# Side-chain swaps in a nanobody against a Pvc16 N-terminal domain-containing protein

Target, a Pvc16 N-terminal domain-containing protein from Cytophagales: MVHEAIEFLKTALNNYLLQKIPDSTVTAPRVDYPKIDTDPPVFNLRTVNLMLINLEEERVLRPADPYAQVSSDGTHGSVSPPLSVILTLLFSAKFTDYQAALKHLSYTMQFFQSNHLFTPEDFPGMPDGIDKLTVEFQSLNNAQKNEIWSSLKVAYLPSVVYKLRMLVYQEDSTSSDTLVTQTSNQNTLLR

Starting nanobody, numbered sequentially along its chain: QVQLVESGGGSVQAGGSLRLSCAASGNTLFIYAMGWFRQAPGKEREGVAALKASDGKTYYADSVKGRFTVSLDNAKNTVYLQMNSLKPEDTALYYCAAVQKYPSDGYLDPEKYKYWGQGTQVTVSA

A model of the two together, with the target as the first chain:
Amino acid sequence: MVHEAIEFLKTALNNYLLQKIPDSTVTAPRVDYPKIDTDPPVFNLRTVNLMLINLEEERVLRPADPYAQVSSDGTHGSVSPPLSVILTLLFSAKFTDYQAALKHLSYTMQFFQSNHLFTPEDFPGMPDGIDKLTVEFQSLNNAQKNEIWSSLKVAYLPSVVYKLRMLVYQEDSTSSDTLVTQTSNQNTLLR
Amino acid sequence: QVQLVESGGGSVQAGGSLRLSCAASGNTLFIYAMGWFRQAPGKEREGVAALKASDGKTYYADSVKGRFTVSLDNAKNTVYLQMNSLKPEDTALYYCAAVQKYPSDGYLDPEKYKYWGQGTQVTVSA
Repeated sequence: MVHEAIEFLKTALNNYLLQKIPDSTVTAPRVDYPKIDTDPPVFNLRTVNLMLINLEEERVLRPADPYAQVSSDGTHGSVSPPLSVILTLLFSAKFTDYQAALKHLSYTMQFFQSNHLFTPEDFPGMPDGIDKLTVEFQSLNNAQKNEIWSSLKVAYLPSVVYKLRMLVYQEDSTSSDTLVTQTSNQNTLLR
Repeated sequence: QVQLVESGGGSVQAGGSLRLSCAASGNTLFIYAMGWFRQAPGKEREGVAALKASDGKTYYADSVKGRFTVSLDNAKNTVYLQMNSLKPEDTALYYCAAVQKYPSDGYLDPEKYKYWGQGTQVTVSA
């Protein structure tokens, strides 16, 4: 789920930046993951580096649903509450030309302004098991920025932060206590 | 919704060259890979060459490796197949295809691709 959702957005943003800022001689990715096999991590040059800096789980509570789980045979099934996973994504532009870094961030912000809600109906390429993706710009104060960059132990780069909210349904079975009672009281199928 | 239009097919003598083009339109931002496939009369459609959009990594069937080159022009959303040292066995209807789903592998597997062009004929005479 997580890796597929991030790869989905990475691919789309990469394609967008290549189309908006073309370089016909470059075959390297425009959006890529930092190398994390070192301490500190190594950010790629001439790249918008994408890093997951936080992952949170959120159970979406539903009101009691009077229509849930009642079937015509008297059994009860329930649908598990949808799971919301919130991914905090750091996009860091590392370019020798500072204006190029700012330009790439500007187009990154433009991309997410136009592409911030994804459903399988509108985007058949979405990973299986994800009902909805939403992307929101995350404003950070100076303390929050310092906390992120201090923990990375990497020199500050021009960057933006987005929260990716991933709505996932979990498919569960419920107990069939009602079904057992109905089967003993009825001769419907006689097993 | 992705639309694909092939061009550049034709007739050529053995040893010759052709360059096929495939222009993509519609929702191209989410194309994960593009590929070239071919179908000769009486045969099944087979993968020829493919390109992963994000990093430009290429994949080739063994029968065309070293002779064919796939490339992408991001500004035009156009994938090319340069076919050199053509053989009569290369005679087929050539299709461009695209996929938007995150694949695990199988970039030359036609069953992985959802969007298809109408095809362009390549004929190589002895």

All structures and binding outcomes here were predicted by computer, not measured.

## Variant 1

The starting design, serving as the reference, received K101I/Y102E in CDR3. The predicted outcome for binding was a decline. Binder Lys101 had formed a salt bridge with target Asp128, and Tyr102 had rested against target Glu7. The variant had no reliable pose, but losing a positive charge and adding a negative one plausibly suited this acidic surface poorly.

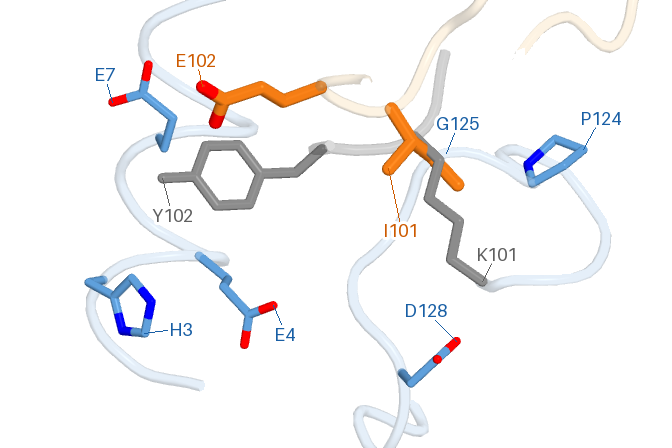
K101I/Y102E near target Glu7 and Asp128, with old side chains gray, new ones orange and target residues blue. Dashes in these pictures mark polar contacts in a single prediction; a bond that most other predictions lack is treated as absent in the text.

## Variant 2

Y32L/K101Y rendered the binder far less potent in the prediction. In CDR1, Tyr32 had lain against the target's helical Glu7 and Thr11. Leucine lacks its broad ring, and tyrosine at 101 cannot form a salt bridge. With no dependable complex, either loss could have been responsible.

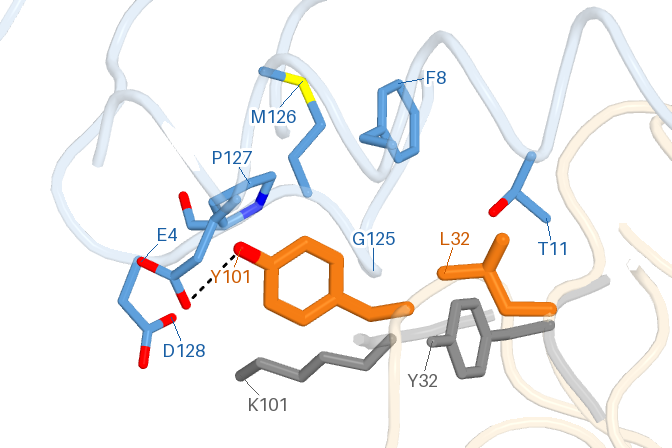
Y32L/K101Y near target Thr11 and Asp128.

## Variant 3

T28F/S54K was assessed next. Predicted verdict: a large loss. Binder Thr28 in CDR1 had only grazed target Asn15 and Gln19, while Ser54 in CDR2 had made a backbone hydrogen bond with target Asn14. Larger side chains may have crowded the helix, though no trustworthy pose showed this.

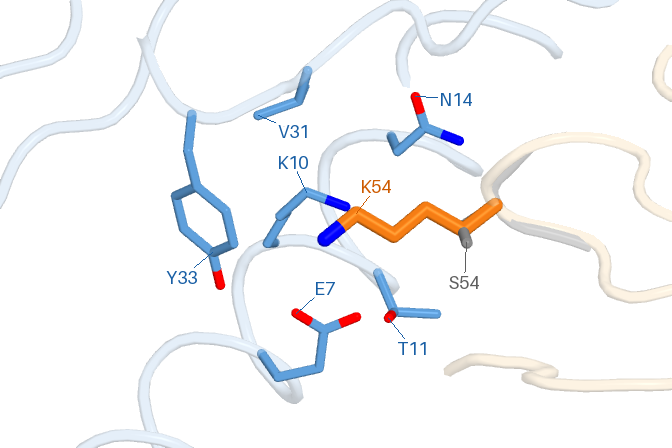
S54K, laid onto the earlier pose, near target Lys10, Thr11 and Asn14.

## Variant 4

With L29S/F30I in CDR1, predicted binding suffered badly. Binder Leu29 had leaned on target Asn15 and Tyr16, and Phe30 had nestled among target Phe8, Ala12, Phe118 and Phe123. The variant's placement was uncertain, but shrinking both side chains probably left this largely nonpolar patch underfilled.

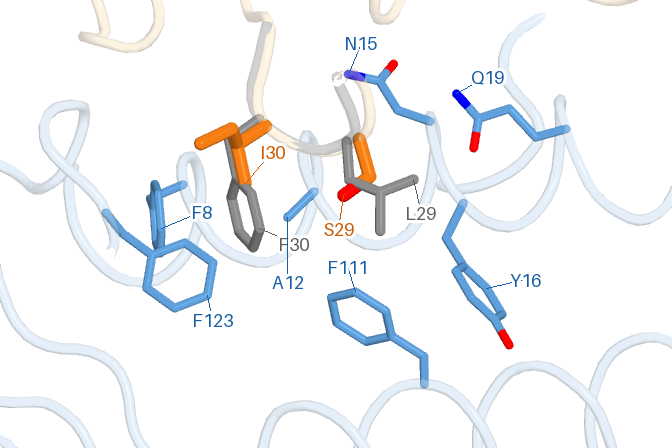
L29S/F30I near target Phe8, Tyr16 and Phe123.

## Variant 5

CDR1 received I31V/Y32A, and the computed outcome was a decline in binding. No convincing pose emerged. Binder Ile31 had made a backbone hydrogen bond with target Asn15, which valine could in principle keep. Removing the Tyr32 ring from target Glu7 and Thr11 seemed the likelier cost, although it was not tested alone.

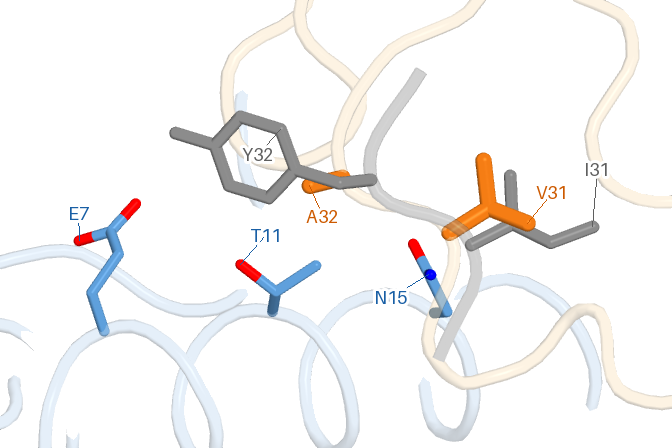
I31V/Y32A near target Glu7, Thr11 and Asn15.

## Variant 6

I31K/Y102Q made the binder a much weaker predicted partner. Lysine put a charge beside the backbone link to target Asn15, and glutamine removed the ring that had met target Glu7. Without a credible pose, the cause remained open.

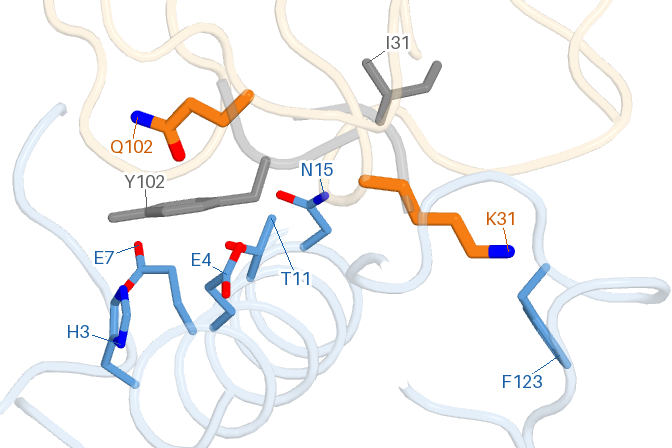
I31K/Y102Q, laid onto the earlier pose, near target Glu7 and Asn15.

## Variant 7

Next came D55W/K101R. Modelled verdict: a loss. Binder Asp55 in CDR2 had touched Pro29 in a target loop. Arginine preserved the charge at 101, yet the variant found no settled position. Tryptophan's bulk or arginine's different geometry may have interfered.

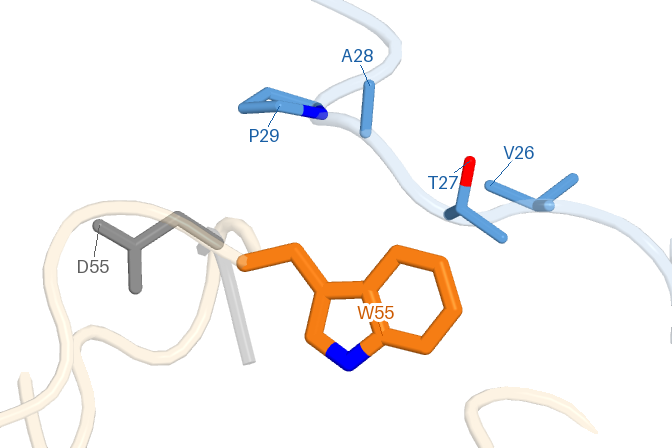
D55W near target Val26 and Pro29.

## Variant 8

Under L29T/S54G, predicted binding was about unchanged, and the reference stayed. Binder Thr29 kept the backbone hydrogen bond to target Asn15, contacted Ala12 and Tyr16, and hydrogen-bonded to Gln19. Binder Phe30 also reached target Phe111 and Asn115. However, Gly54 lost the bond to target Asn14, and Tyr102 left target Glu7, so gains and losses may have cancelled.

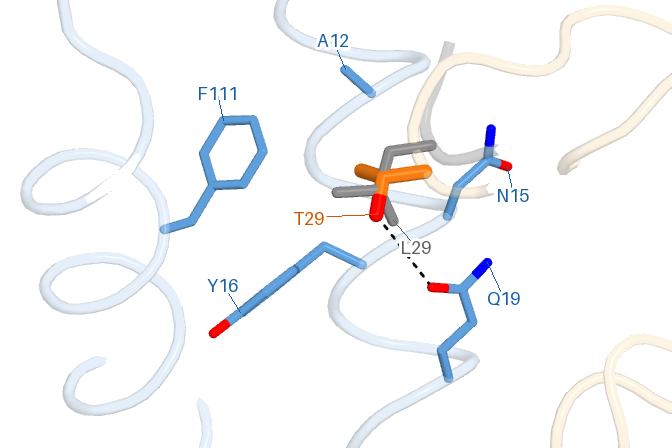
L29T near target Ala12, Tyr16 and Gln19.

## Variant 9

The binder was given L29M/D55R, and the expected result was weaker binding. Methionine offered a more flexible chain to target Tyr16, while arginine reversed the charge beside target Pro29. The modelled complex was too uncertain to implicate either swap.

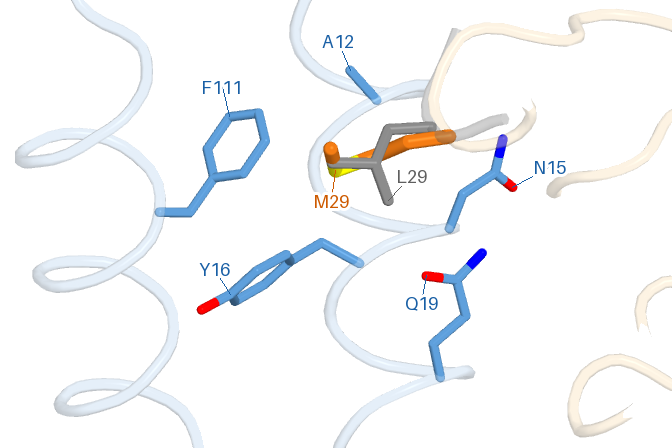
L29M near target Asn15 and Tyr16.

## Variant 10

L29R/F30W left the binder far less potent, as modelled. Both swaps enlarged CDR1 residues facing the target's aromatic patch. No reliable pose resulted, but arginine's charge may have been hard to bury, and tryptophan may have overfilled the space Phe30 had occupied.

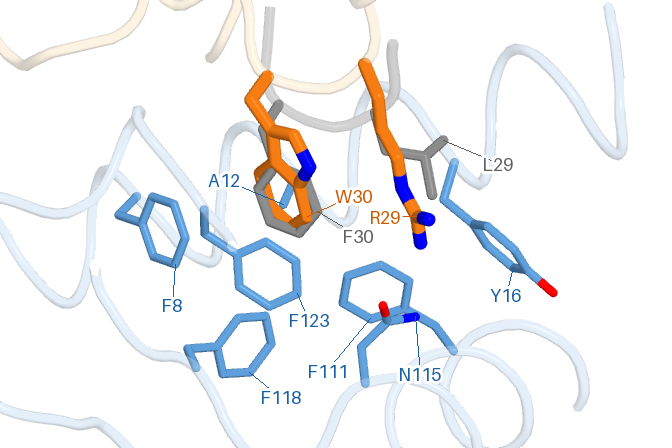
L29R/F30W near target Phe8, Tyr16 and Phe118.

## Variant 11

L29I/S104D was evaluated. Predicted verdict: a gain, making this the new reference. Binder Ile29 kept leucine's contacts and also reached target Phe111, suggesting that its branching fitted the patch better. Position 104 in CDR3 had no lasting target contact before or after. Elsewhere, binder Lys52 gained a salt bridge with target Glu7 as Tyr102 lost touch with it. Neither swap could be credited alone.

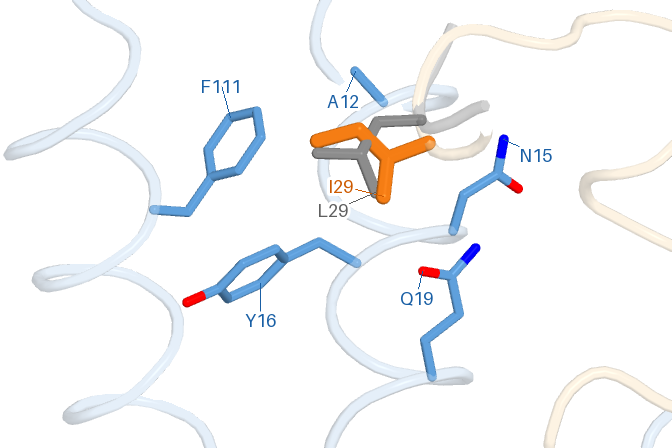
L29I near target Tyr16 and Phe111.

## Variant 12

As for I29N/S54G, computed binding suffered relative to the new reference. Binder Asn29 retained the backbone bond to target Asn15 and contact with Tyr16, but no longer reached Phe111. Gly54 kept its backbone bond to target Asn14, and Tyr102 regained target Glu7. Reduced nonpolar packing at 29 was therefore a plausible cost.

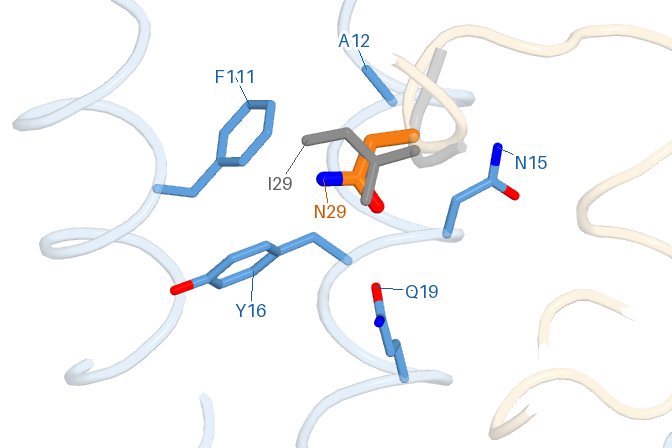
I29N near target Asn15, Tyr16 and Phe111.

## Variant 13

The reference received I29L/D55E, with a predicted decline in binding. Restoring leucine gave up target Phe111, and binder Glu55 came close to target Glu7, where like charges probably repelled. Binder Ser54 traded its bond to target Asn14 for contacts with Glu7 and Thr11, and Tyr102 met target Glu4, apparently without compensating.

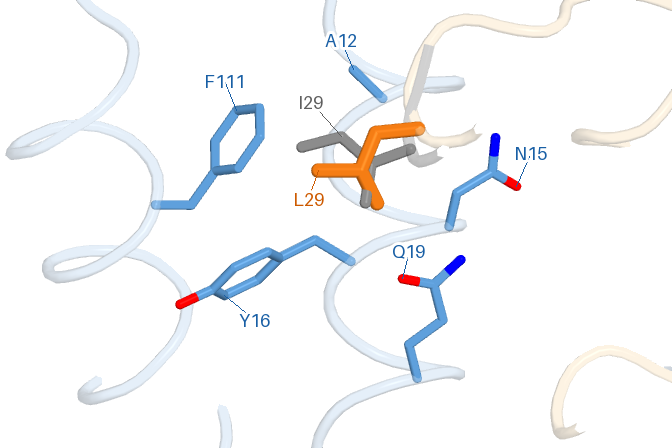
I29L near target Tyr16 and Phe111.

## Variant 14

I29S/K101T rendered the binder far less potent by prediction, with no dependable pose. Serine offered little surface to target Tyr16 and Phe111, and threonine could not form the salt bridge to target Asp128. Two anchors were probably weakened together.

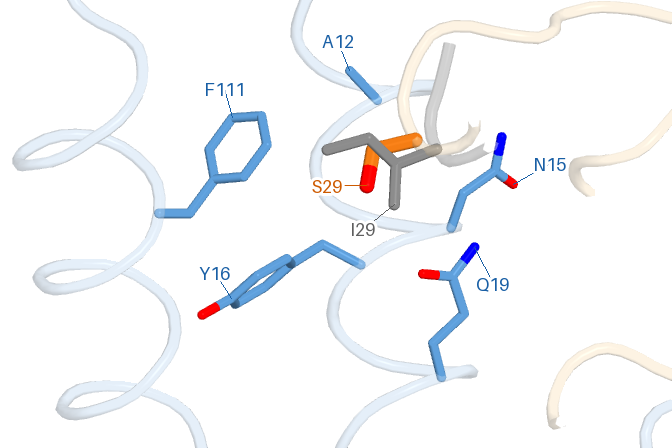
I29S near target Tyr16 and Phe111.

## Variant 15

P103L/D109L in CDR3 was assessed. Computed verdict: a large gain, and this became the reference. Neither position held a stable target contact before or after. Yet binder Ser54 gained a hydrogen bond to target Glu7 and contact with Thr11, while Tyr102 reached target Glu4. These contacts had also appeared in variant 13, so they did not explain the gain by themselves. Replacing proline may have reshaped the loop, and removing aspartate may have eased repulsion from the target's acidic residues.

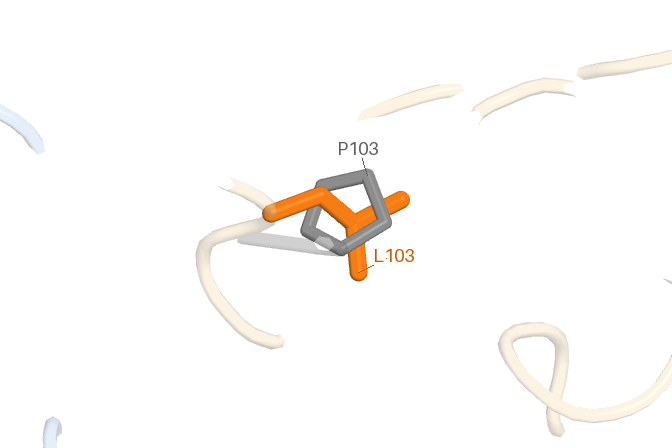
P103L, with the old binder laid onto the new pose and no target residue near enough to draw.

## Variant 16

With Y32R/A53F, predicted binding suffered severely. Binder Ala53 in CDR2 had made a backbone hydrogen bond with target Asn14, so phenylalanine added bulk at a close approach. Arginine at 32 might have paired with target Glu7, but sacrificed the ring lying against the helix. No credible pose distinguished these effects.

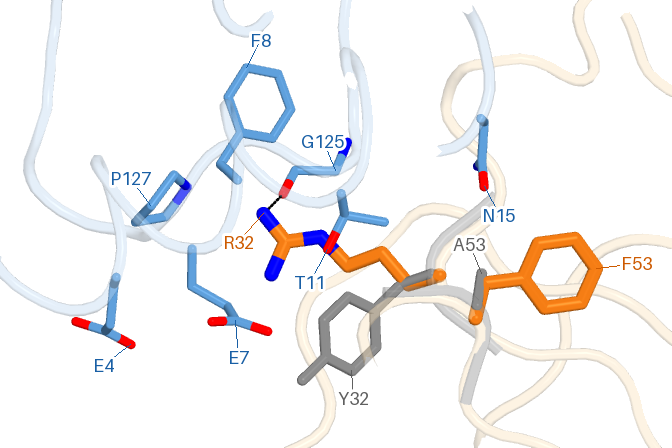
Y32R/A53F near target Glu7, Thr11 and Asn15.

## Variant 17

The reference was altered by F30M/D55N, and the modelled outcome was a steep decline in binding. Binder Met30 touched the same target residues as Phe30, and Asn55 settled against target Pro29, which aspartate had only brushed. Binder Lys101 gained target Gly125, but Ser54 lost its contacts with target Glu7 and Thr11. The contacts explained the size of the drop poorly; methionine may have filled the aromatic site less snugly than a ring.

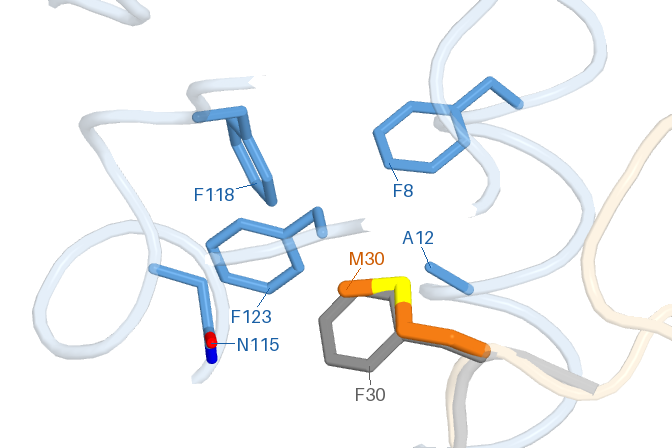
F30M near target Phe8, Phe118 and Phe123.

## The final design and the target's preferences

Variant 15 was the best overall, carrying L29I/P103L/S104D/D109L. Its predicted binding was far better than the starting design's, with moderate confidence in the interface.

Final sequence: QVQLVESGGGSVQAGGSLRLSCAASGNTIFIYAMGWFRQAPGKEREGVAALKASDGKTYYADSVKGRFTVSLDNAKNTVYLQMNSLKPEDTALYYCAAVQKYLDDGYLLPEKYKYWGQGTQVTVSA

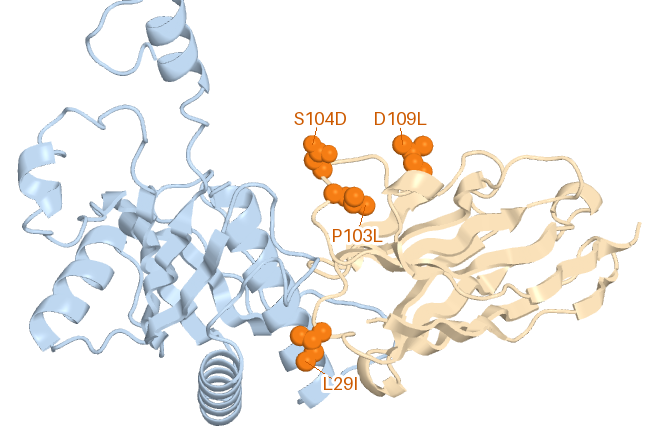
The final complex, with target pale blue, binder pale orange and side chains differing from the start as orange spheres.

The predictions favored a nonpolar CDR1 core: binder Ile29 against target Tyr16 and Phe111, Phe30 among target Phe8, Ala12, Phe118 and Phe123, and Tyr32 along target Glu7 and Thr11. Threonine at 29 was tolerated in one pairing.

Around that core, binder residues 29 and 31 made backbone hydrogen bonds with target Asn15, as Ala53 did with target Asn14. Binder Thr28 and framework Asn77 bonded to target Gln19. The target's acidic residues favored positive or hydrogen-bonding partners, with binder Lys52 and Ser54 at Glu7 and Lys101 at Asp128, while binder Tyr102 covered Glu4 and Glu7. Leucines at 103 and 109 were favored as a pair, apparently indirectly.

Because all swaps came in pairs, the cautions remained inferences. The predictions argued against replacing Phe30, Tyr32 or Lys101, adding bulk at binder positions 53 to 55, or bringing a negative charge close to target Glu7.